The starting design is an 82-residue minibinder that rests its second and fourth helices against a MafI family immunity protein from Xanthomonadaceae.

The target sequence, which may be one domain of that protein: MSRELSFIDKCIRGQELPDGIDGAVQAWHDDASIEMELSEYIGLTEEEYSAWLLDSSVILSVITARTNGQTFDEYIKGAMALPLAARGQGLSENSPVVKWLRRTGRIK

The starting binder: SKEEIKKELKEAFEKLSDPPFNKEIKKAAKIILNNIDEADVELLKEIKEVLEEVKKGLSKEQKKAANVLLMIIELLIEEKQQ

Predicted starting complex, target first:
Amino acid sequence: MSRELSFIDKCIRGQELPDGIDGAVQAWHDDASIEMELSEYIGLTEEEYSAWLLDSSVILSVITARTNGQTFDEYIKGAMALPLAARGQGLSENSPVVKWLRRTGRIK
Amino acid sequence: SKEEIKKELKEAFEKLSDPPFNKEIKKAAKIILNNIDEADVELLKEIKEVLEEVKKGLSKEQKKAANVLLMIIELLIEEKQQ
């Protein structure tokens, strides 16, 4: 694809690193002509964007989920059911996102 | 302490107007969630009111990010009232 890829698409293809996301946010801020929302510019769904705002490690989970062909919710629910050694990158029981998901009843 | 939590959150909220605001949102969320057992309904309502006031001065995208924090605060209030 020679056309503009989202930041997330670039990460999935190995063309960007996840810690480059602050640069993508800054680029969005610096270009007043961009009319799309920040979430669309980065390539996140509304739910992924909300989770990412709560916890920076969500980017790794989103990339992994899409690589696996899963929604974010499906990935998180499945990953939390696994032993710690088998969990994907970015998942931690101390993560604010995991704590929030448990408190709101979305995972155990 | 509750006063320390409130102070830290007010400081983070005041920085939401500065790019990159996403870092301040993440900091505030971490403070709330890591101190959730100390945060009673009264504190959460005070934090909500502060954030709603700060939100009035934010850009459209910054307001959307503040609404994510408001959603968390409202969910926590509902949980604790049950």
């Amino acid at each position: 694809m020679s056309r503009e890829l989202s930041f997330i698409d670039k990460c999935i293809r190995g063309q960007e690193l996840p810690d480059g996301i602050d640069g993508a946010v800054q680029a969005w801020h610096d270009d007043a002509s961009i009319e799309m929302e920040l979430s669309e510019y980065i390539g996140l769904t509304e739910e992924e964007y909300s989770a990412w705002l709560l916890d920076s490690s969500v980017i790794l989970s989103v990339i992994t989920a899409r690589t696996n062909g899963q929604t974010f919710d499906e990935y998180i629910k499945g990953a939390m059911a696994l032993p710690l050694a088998a969990r994907g990158q970015g998942l931690s029981e101390n993560s604010p996102v995991v704590k929030w998901l448990r408190r709101t009843g979305r995972i155990k | 302490s509750k006063e320390e939590i409130k102070k830290e959150l007010k400081e983070a909220f005041e920085k939401l107007s500065d790019p990159p605001f996403n870092k301040e949102i993440k900091k505030a969320a971490k403070i709330i969630l890591n101190n959730i057992d100390e945060a009673d309904v009264e504190l959460l309502k005070e934090i909500k009111e502060v954030l709603e006031e700060v939100k009035k001065g934010l850009s459209k995208e910054q307001k959307k990010a503040a609404n994510v924090l408001l959603m968390i605060i409202e969910l926590l209030i509902e949980e604790k009232q049950q």

All the structures and outcomes described here are computed predictions, and none comes from an experiment.

At the start of helix 2, the binder's Phe21 and the loop residue Pro19 lean on target His29. Binder Asn22 meets target Val25 and Trp52, binder Lys23 pairs with target Asp22, and binder Lys26 hydrogen bonds to the backbone of target Trp52. Both helices close around the target's Leu53. Helix 4 runs from Glu61, beside target Trp28, Leu38 and Tyr49, to Glu79, beside target Arg103.

Each design is made from the best one so far, called the template, and compared with it. Mutations are always in the binder.

What happens when p.Lys23Ser, p.Ile36Ser and p.Leu75Tyr are made together? The design is inferior by the score. Serine at 23 cannot keep the lysine's salt bridge to target Asp22, while binder Ile36 and Leu75 have no stable target contacts to lose. The missing charge pair is a plausible cost, but the variant cannot be placed reliably on the target, and the three effects cannot be separated.

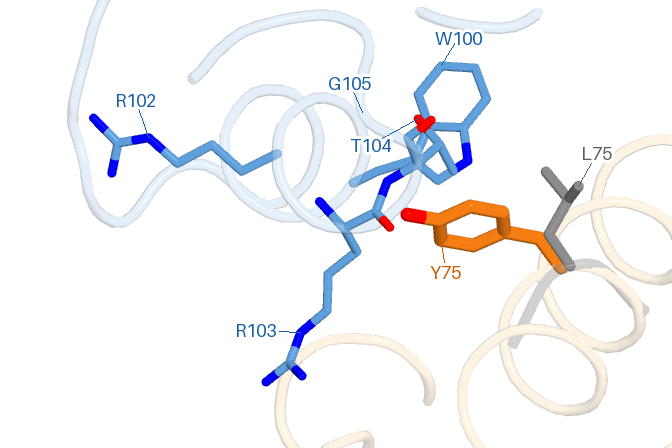
Position 75 with p.Leu75Tyr overlaid near target Trp100, Arg103 and Thr104, with the old side chain gray, the new one orange and target residues blue. These views use one predicted model apiece and draw its polar contacts as dashes; a bond that most other predictions lack is treated as absent in the text.

How does a larger aromatic ring fare in p.Phe21Trp? It is predicted to weaken binding. The template's phenylalanine lies against target His29, and tryptophan's double ring may fit that space less well. With no dependable model of the new complex, that remains an inference.

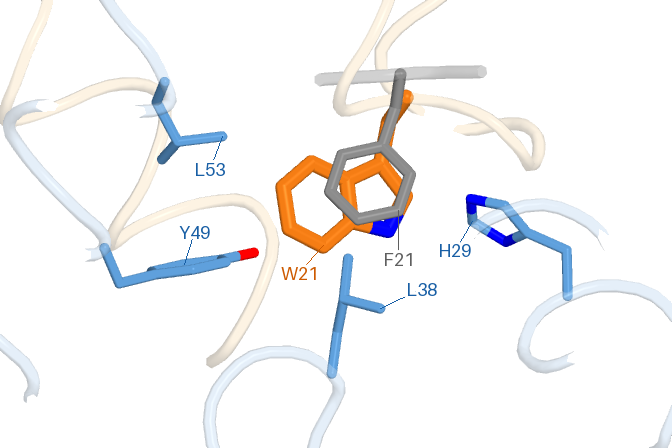
The p.Phe21Trp mutation beside target His29, Leu38, Tyr49 and Leu53.

What about p.Lys30Arg, p.Glu61Arg and p.Leu75Ala? By the score, this combination is inferior. Of the original residues, only Glu61 engages the target steadily, touching its Trp28 and Leu38 and hydrogen bonding to its Tyr49. Arginine is longer, carries the opposite charge and cannot accept that bond. It could be responsible, though the variant's placement is uncertain and the other mutations may contribute.

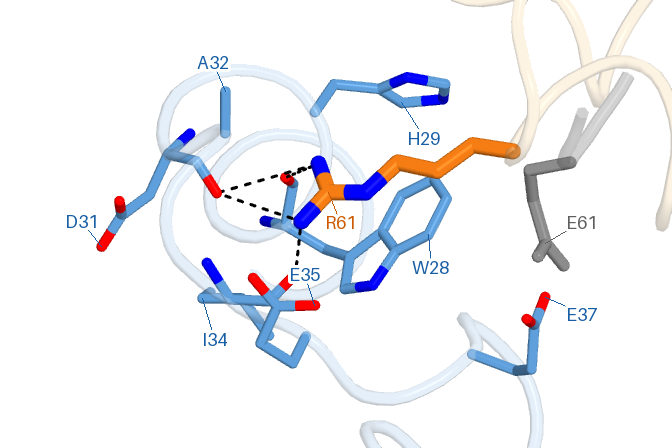
The p.Glu61Arg mutation with target Trp28, His29, Glu35 and Glu37.

Does p.Lys30Tyr make a difference? Yes, predicted binding weakens. Lys30 lies on helix 2 without a consistent partner on the target, and the tyrosine variant has no trustworthy docked position, so the contacts do not explain this result.

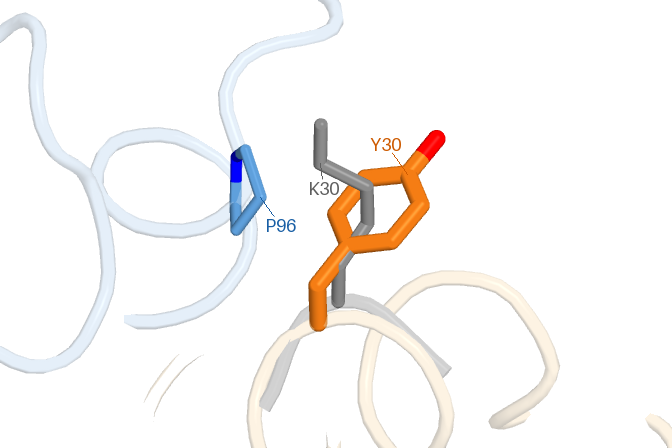
An overlay of p.Lys30Tyr near target Pro96.

What does p.Lys26Leu do, one turn back along the helix? It gives a design that is inferior by the score. The lysine lies along target Trp52, Leu53 and Ser56 and hydrogen bonds to the Trp52 backbone. Leucine offers hydrocarbon surface but no polar tip, which suggests that the bond matters, although the new arrangement is unresolved.

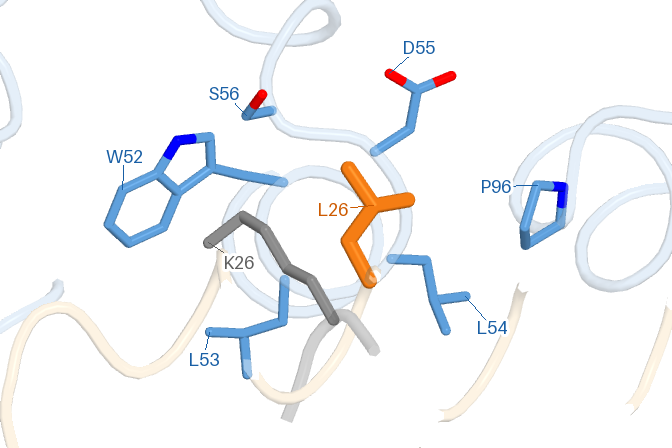
The p.Lys26Leu mutation beside target Trp52, Leu53 and Ser56.

How does helix 4 respond to p.Glu61His, p.Ala65Pro and p.Leu75Gln? Binding is expected to weaken. The mutations replace the glutamate bonded to target Tyr49 and the alanine resting on target Leu53. Proline also lacks the backbone hydrogen that a helix needs for its regular bonding, so distortion is possible. No reliable complex is available to check this, and no mutation can be singled out.

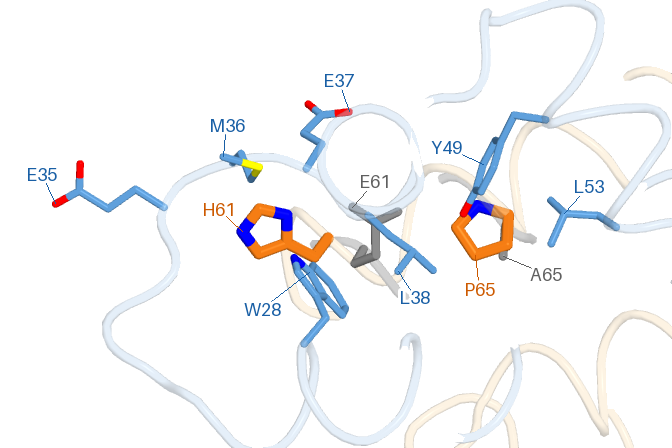
The p.Glu61His and p.Ala65Pro mutations with target Trp28, Leu38, Tyr49 and Leu53.

What if position 21 becomes small and polar, with p.Phe21Ser? The result is inferior by the score. Serine has little surface to offer target His29 in place of the ring. Lost packing is a reasonable guess, since the prediction leaves the binder's position unsettled.

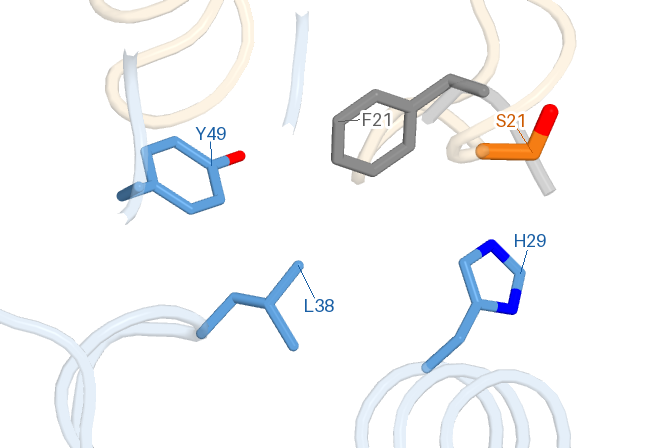
The p.Phe21Ser mutation near target His29, Leu38 and Tyr49.

And a long, charged side chain there, with p.Phe21Arg? This too is predicted to weaken binding, again without a clear binding geometry. Tryptophan, serine and arginine all fall short, which suggests that phenylalanine's particular size and nonpolar ring suit the spot beside target His29, or the binder's own fold.

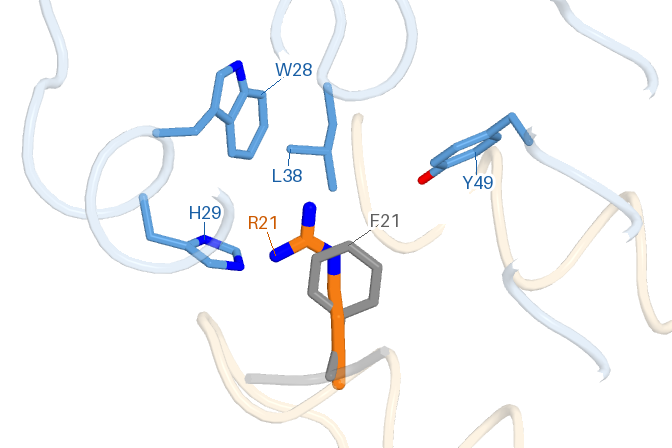
An overlay of p.Phe21Arg near target Trp28, His29, Leu38 and Tyr49.

What comes of p.Asn22Val, at the next position? The design is far superior by the score and becomes the template. Valine touches the same target residues as asparagine, Val25 and Trp52, but presents hydrocarbon in place of a polar amide, probably a better match for these hydrophobic partners. Nearby, binder Lys26 trades its packing against target Ser56 for a hydrogen bond. Binder Lys23 loses its contact and salt bridge with target Asp22, so that pair is evidently dispensable here.

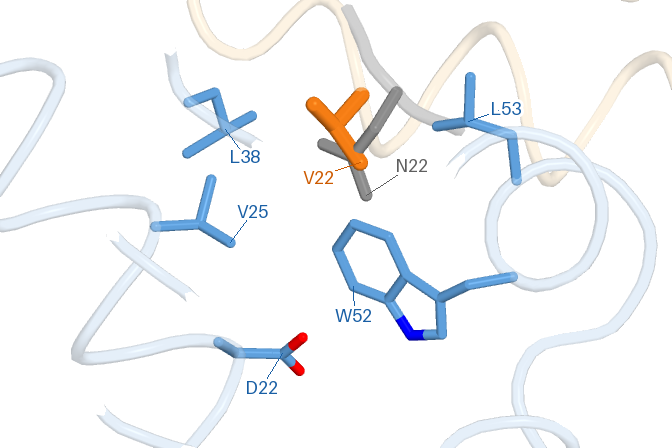
The p.Asn22Val mutation among target Asp22, Val25, Trp52 and Leu53.

How does p.Lys26Gln compare with this template? It is predicted to strengthen binding and is carried forward. Glutamine keeps the hydrogen bond to the backbone of target Trp52 and the contact with Leu53. It gives up packing on Trp52, and rests against target Ser56 instead of bonding to it. Meanwhile, binder Lys23 regains its salt bridge to target Asp22, and binder Val22 slips away from target Val25. The inference is that position 26 benefits from a hydrogen bond donor and needs no charge.

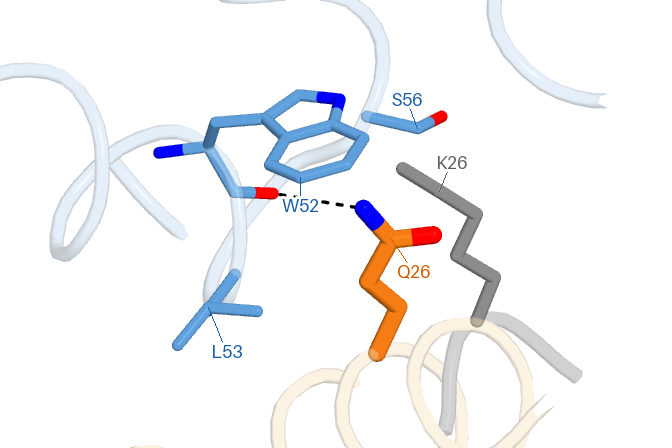
The p.Lys26Gln mutation beside target Trp52, Leu53 and Ser56.

What do the aromatic mutations p.Gln26Phe, p.Leu33Tyr and p.Ile36Tyr do to helix 2? They make the design far inferior by the score. Phe26 covers target Trp52, Leu53 and Ser56 but cannot form the backbone hydrogen bond. Tyr33 keeps the leucine's contact with target Pro96 and loses Trp100, while Tyr36 finds no lasting partner where isoleucine touches target Arg103. Binder Lys23 also loses its salt bridge, and binder Ile72 loses target Trp100. The result fits a need for a donor at 26 without isolating it.

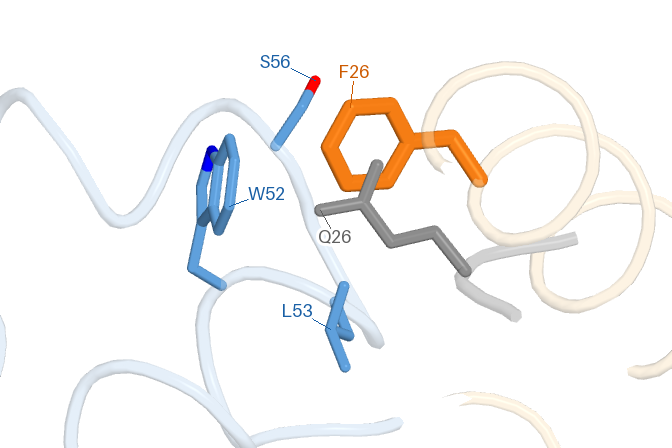
The p.Gln26Phe mutation beside target Trp52, Leu53 and Ser56.

What follows from shortening side chains with p.Val22Ala, p.Leu75Val and p.Glu79Asp? Predicted binding weakens sharply. In the template, Val22 touches target Trp52 and Leu53, whereas alanine reaches only Trp52. Position 75 shifts from target Trp100 to Arg103, and Asp79 merely grazes target Lys99 where glutamate makes a salt bridge to Arg103. New contacts from binder Gln26 to target Trp52 and binder Ile36 to target Pro96 do not compensate. Reduced reach on both helices may be the shared cause.

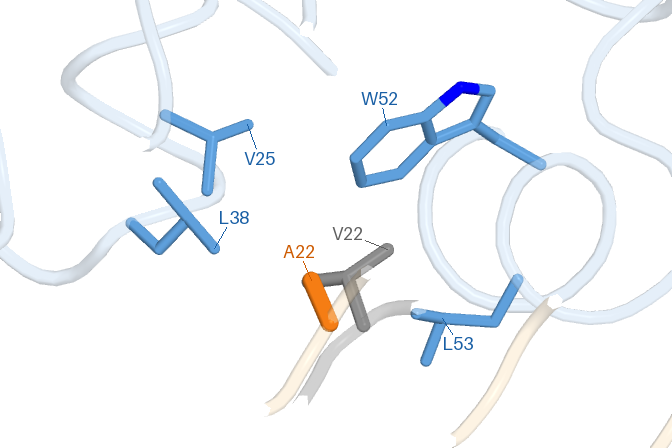
The p.Val22Ala mutation among target Val25, Leu38, Trp52 and Leu53.

Does p.Asn34Ser matter? The score is essentially unchanged, and the template keeps asparagine. Asn34, on helix 2, hydrogen bonds to target Lys99, while serine makes no persistent contact. That bond seems to be worth little, perhaps because water can satisfy both partners about as well.

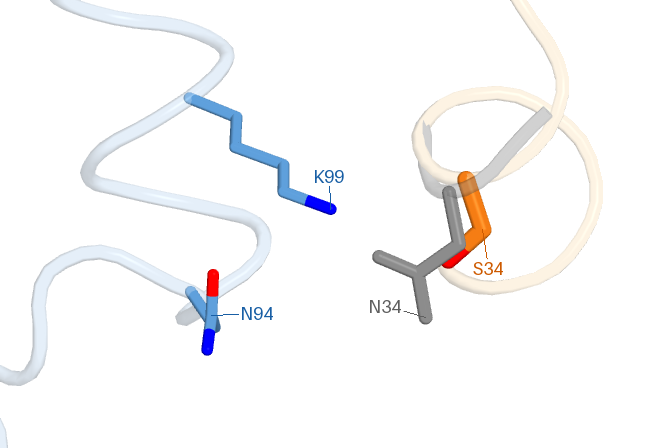
The p.Asn34Ser mutation near target Asn94 and Lys99.

How do p.Leu33Glu, p.Ile72Val and p.Leu75Ile fare together? The design is superior by the score, and all three enter the template. Where Leu33 touches target Pro96 and Trp100, glutamate lies along Asn94, Ser95 and Pro96 and hydrogen bonds to Ser92, a plausible fit for this polar target loop. Val72 keeps target Leu54 and exchanges Trp100 for Pro96, and position 75 moves from target Trp100 to Lys99 and Arg103.

Other contacts appear around them. Binder Ile36 meets target Asn94, while target Lys99 gains packing from binder Leu76 and a salt bridge from binder Glu79. This whole end of the interface seems to resettle, so the credit belongs to the set.

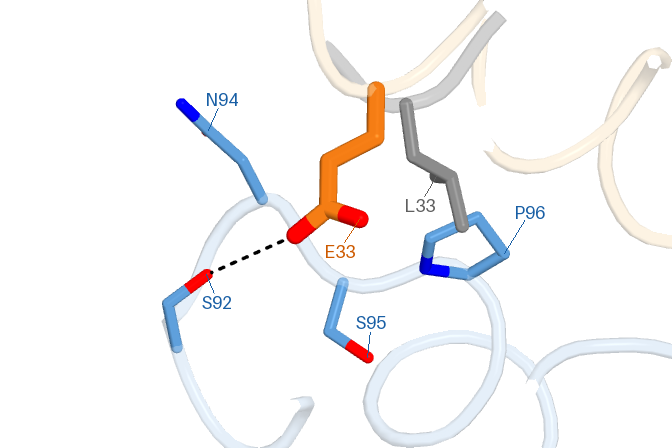
An overlay of p.Leu33Glu beside target Ser92, Asn94, Ser95 and Pro96.

What is the effect of removing one carbon with p.Ile25Val? Predicted binding stays about the same, and the mutation is not kept. Both side chains reach from helix 2 to target Leu53, so either branched hydrophobic residue appears adequate.

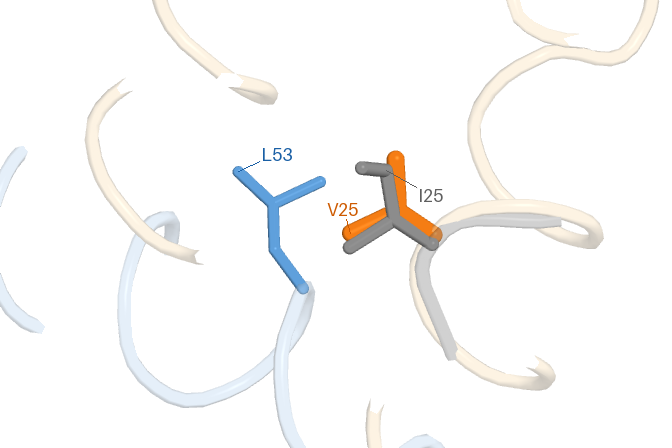
The p.Ile25Val mutation against target Leu53.

What about p.Pro19Thr, in the loop before helix 2? The design is about level with the template by the score, so proline stays. Threonine does not maintain the proline's contact with target His29, which suggests that this contact contributes little.

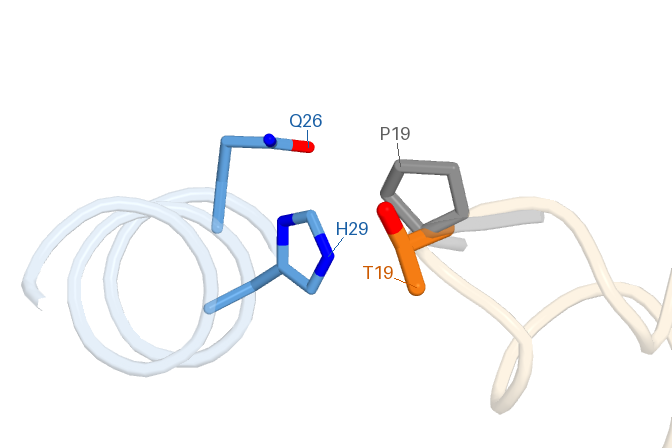
The p.Pro19Thr mutation near target Gln26 and His29.

What happens when p.Glu61Gln removes a charge from helix 4? Binding is predicted to be much the same, and Glu61 remains. The glutamate touches target Trp28 and Leu38 and bonds to Tyr49, but sits near the like charge of target Glu37. Glutamine keeps Trp28, and touches and hydrogen bonds to Glu37, at the expense of Leu38 and Tyr49. Relief from repulsion may roughly cancel the lost contacts.

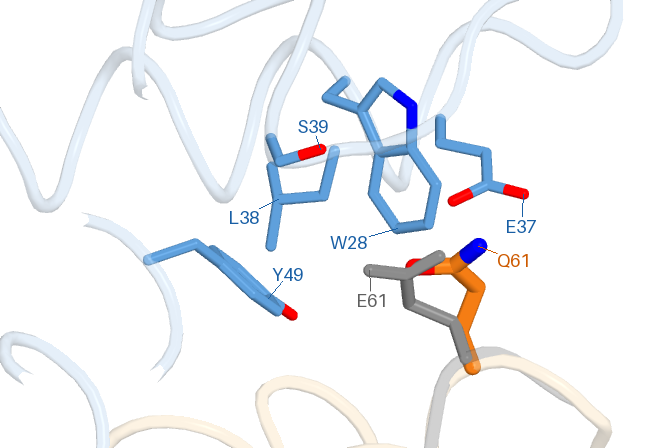
The p.Glu61Gln mutation among target Trp28, Glu37, Leu38 and Tyr49.

Where do p.Asp18Gly, p.Ile75Glu and p.Leu76Val lead? Together they are predicted to strengthen binding, and this design becomes the template. Glu75 preserves the isoleucine's packing against target Lys99 and Arg103 and adds a salt bridge to Arg103. Val76 still touches target Lys99, and loop position 18 has no steady target contact before or after. Binder Met71 gains target Thr104 and binder Val72 gains target Lys99 and Trp100, while binder Glu33 loses target Ser95. An acid facing this basic patch is an appealing explanation, but its share is not tested alone.

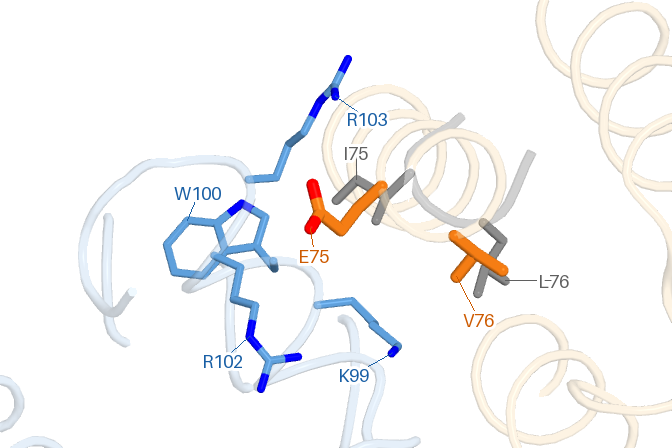
The p.Ile75Glu and p.Leu76Val mutations with target Lys99, Trp100, Arg102 and Arg103.

How does p.Met71His fare on the same helix? It is inferior by the score, so methionine stays. Its flexible, nonpolar chain lies across target Trp100, Arg103 and Thr104, whereas histidine only brushes Thr104. The salt bridge from binder Glu75 to target Arg103 also disappears. A rigid, polar ring probably follows this surface less closely.

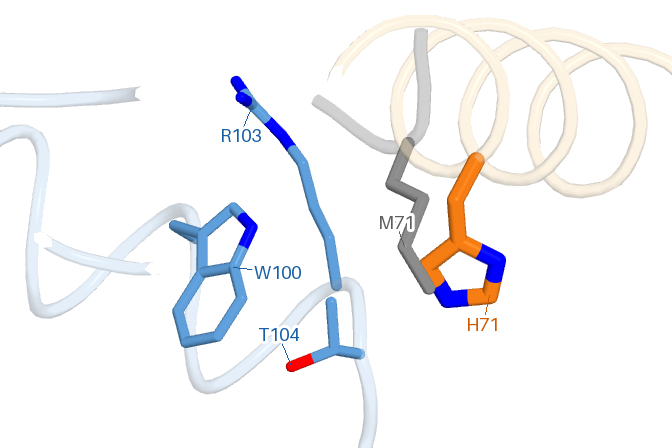
The p.Met71His mutation beside target Trp100, Arg103 and Thr104.

The best design overall carries p.Asp18Gly, p.Asn22Val, p.Lys26Gln, p.Leu33Glu, p.Ile72Val, p.Leu75Glu and p.Leu76Val relative to the start. It is far superior to the starting design by the score, and its interface is predicted with confidence.

Its sequence: SKEEIKKELKEAFEKLSGPPFVKEIQKAAKIIENNIDEADVELLKEIKEVLEEVKKGLSKEQKKAANVLLMVIEEVIEEKQQ

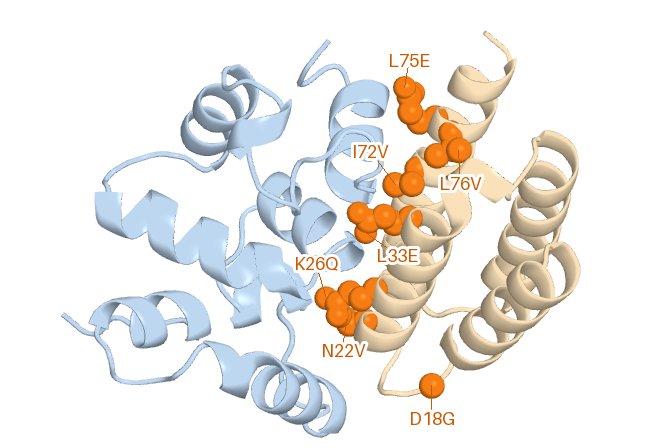
The whole final complex, with the target pale blue, the binder pale orange and the side chains that differ from the start shown as orange spheres.

For this target, the predictions favor a hydrophobic center over its Trp52, Leu53 and Leu54. Valine at binder position 22 has the clearest support, and the binder's Ile25, Ala29, Ala65, Val68 and Val72 complete the patch, with valine serving about as well at 25. Beside them, position 26 does best with a side chain that can donate a hydrogen bond to the target's Trp52 backbone, with glutamine ahead of lysine.

Toward the target's Lys99, Arg102 and Arg103, the favored design is acidic, with binder Glu74, Glu75, Glu78 and Glu79 forming salt bridges. Binder Met71 supplies flexible packing over target Trp100, and binder Glu33 lies by target Asn94 and Pro96. The support for Glu33 and Glu75 comes only from combined mutations. At the other end, binder Lys64 pairs with target Glu37 and Glu46, and position 61 accepts either glutamate or glutamine. The contacts made by binder positions 19 and 34 appear optional.

The predictions disfavor purely hydrophobic residues at binder position 26, histidine at 71 and, at least in the starting design, tyrosine at 30 or any tested replacement of Phe21. More tentatively, since these mutations come in groups, they argue against loading helix 2 with aromatic rings, putting proline in helix 4, or shortening Val22 and Glu79.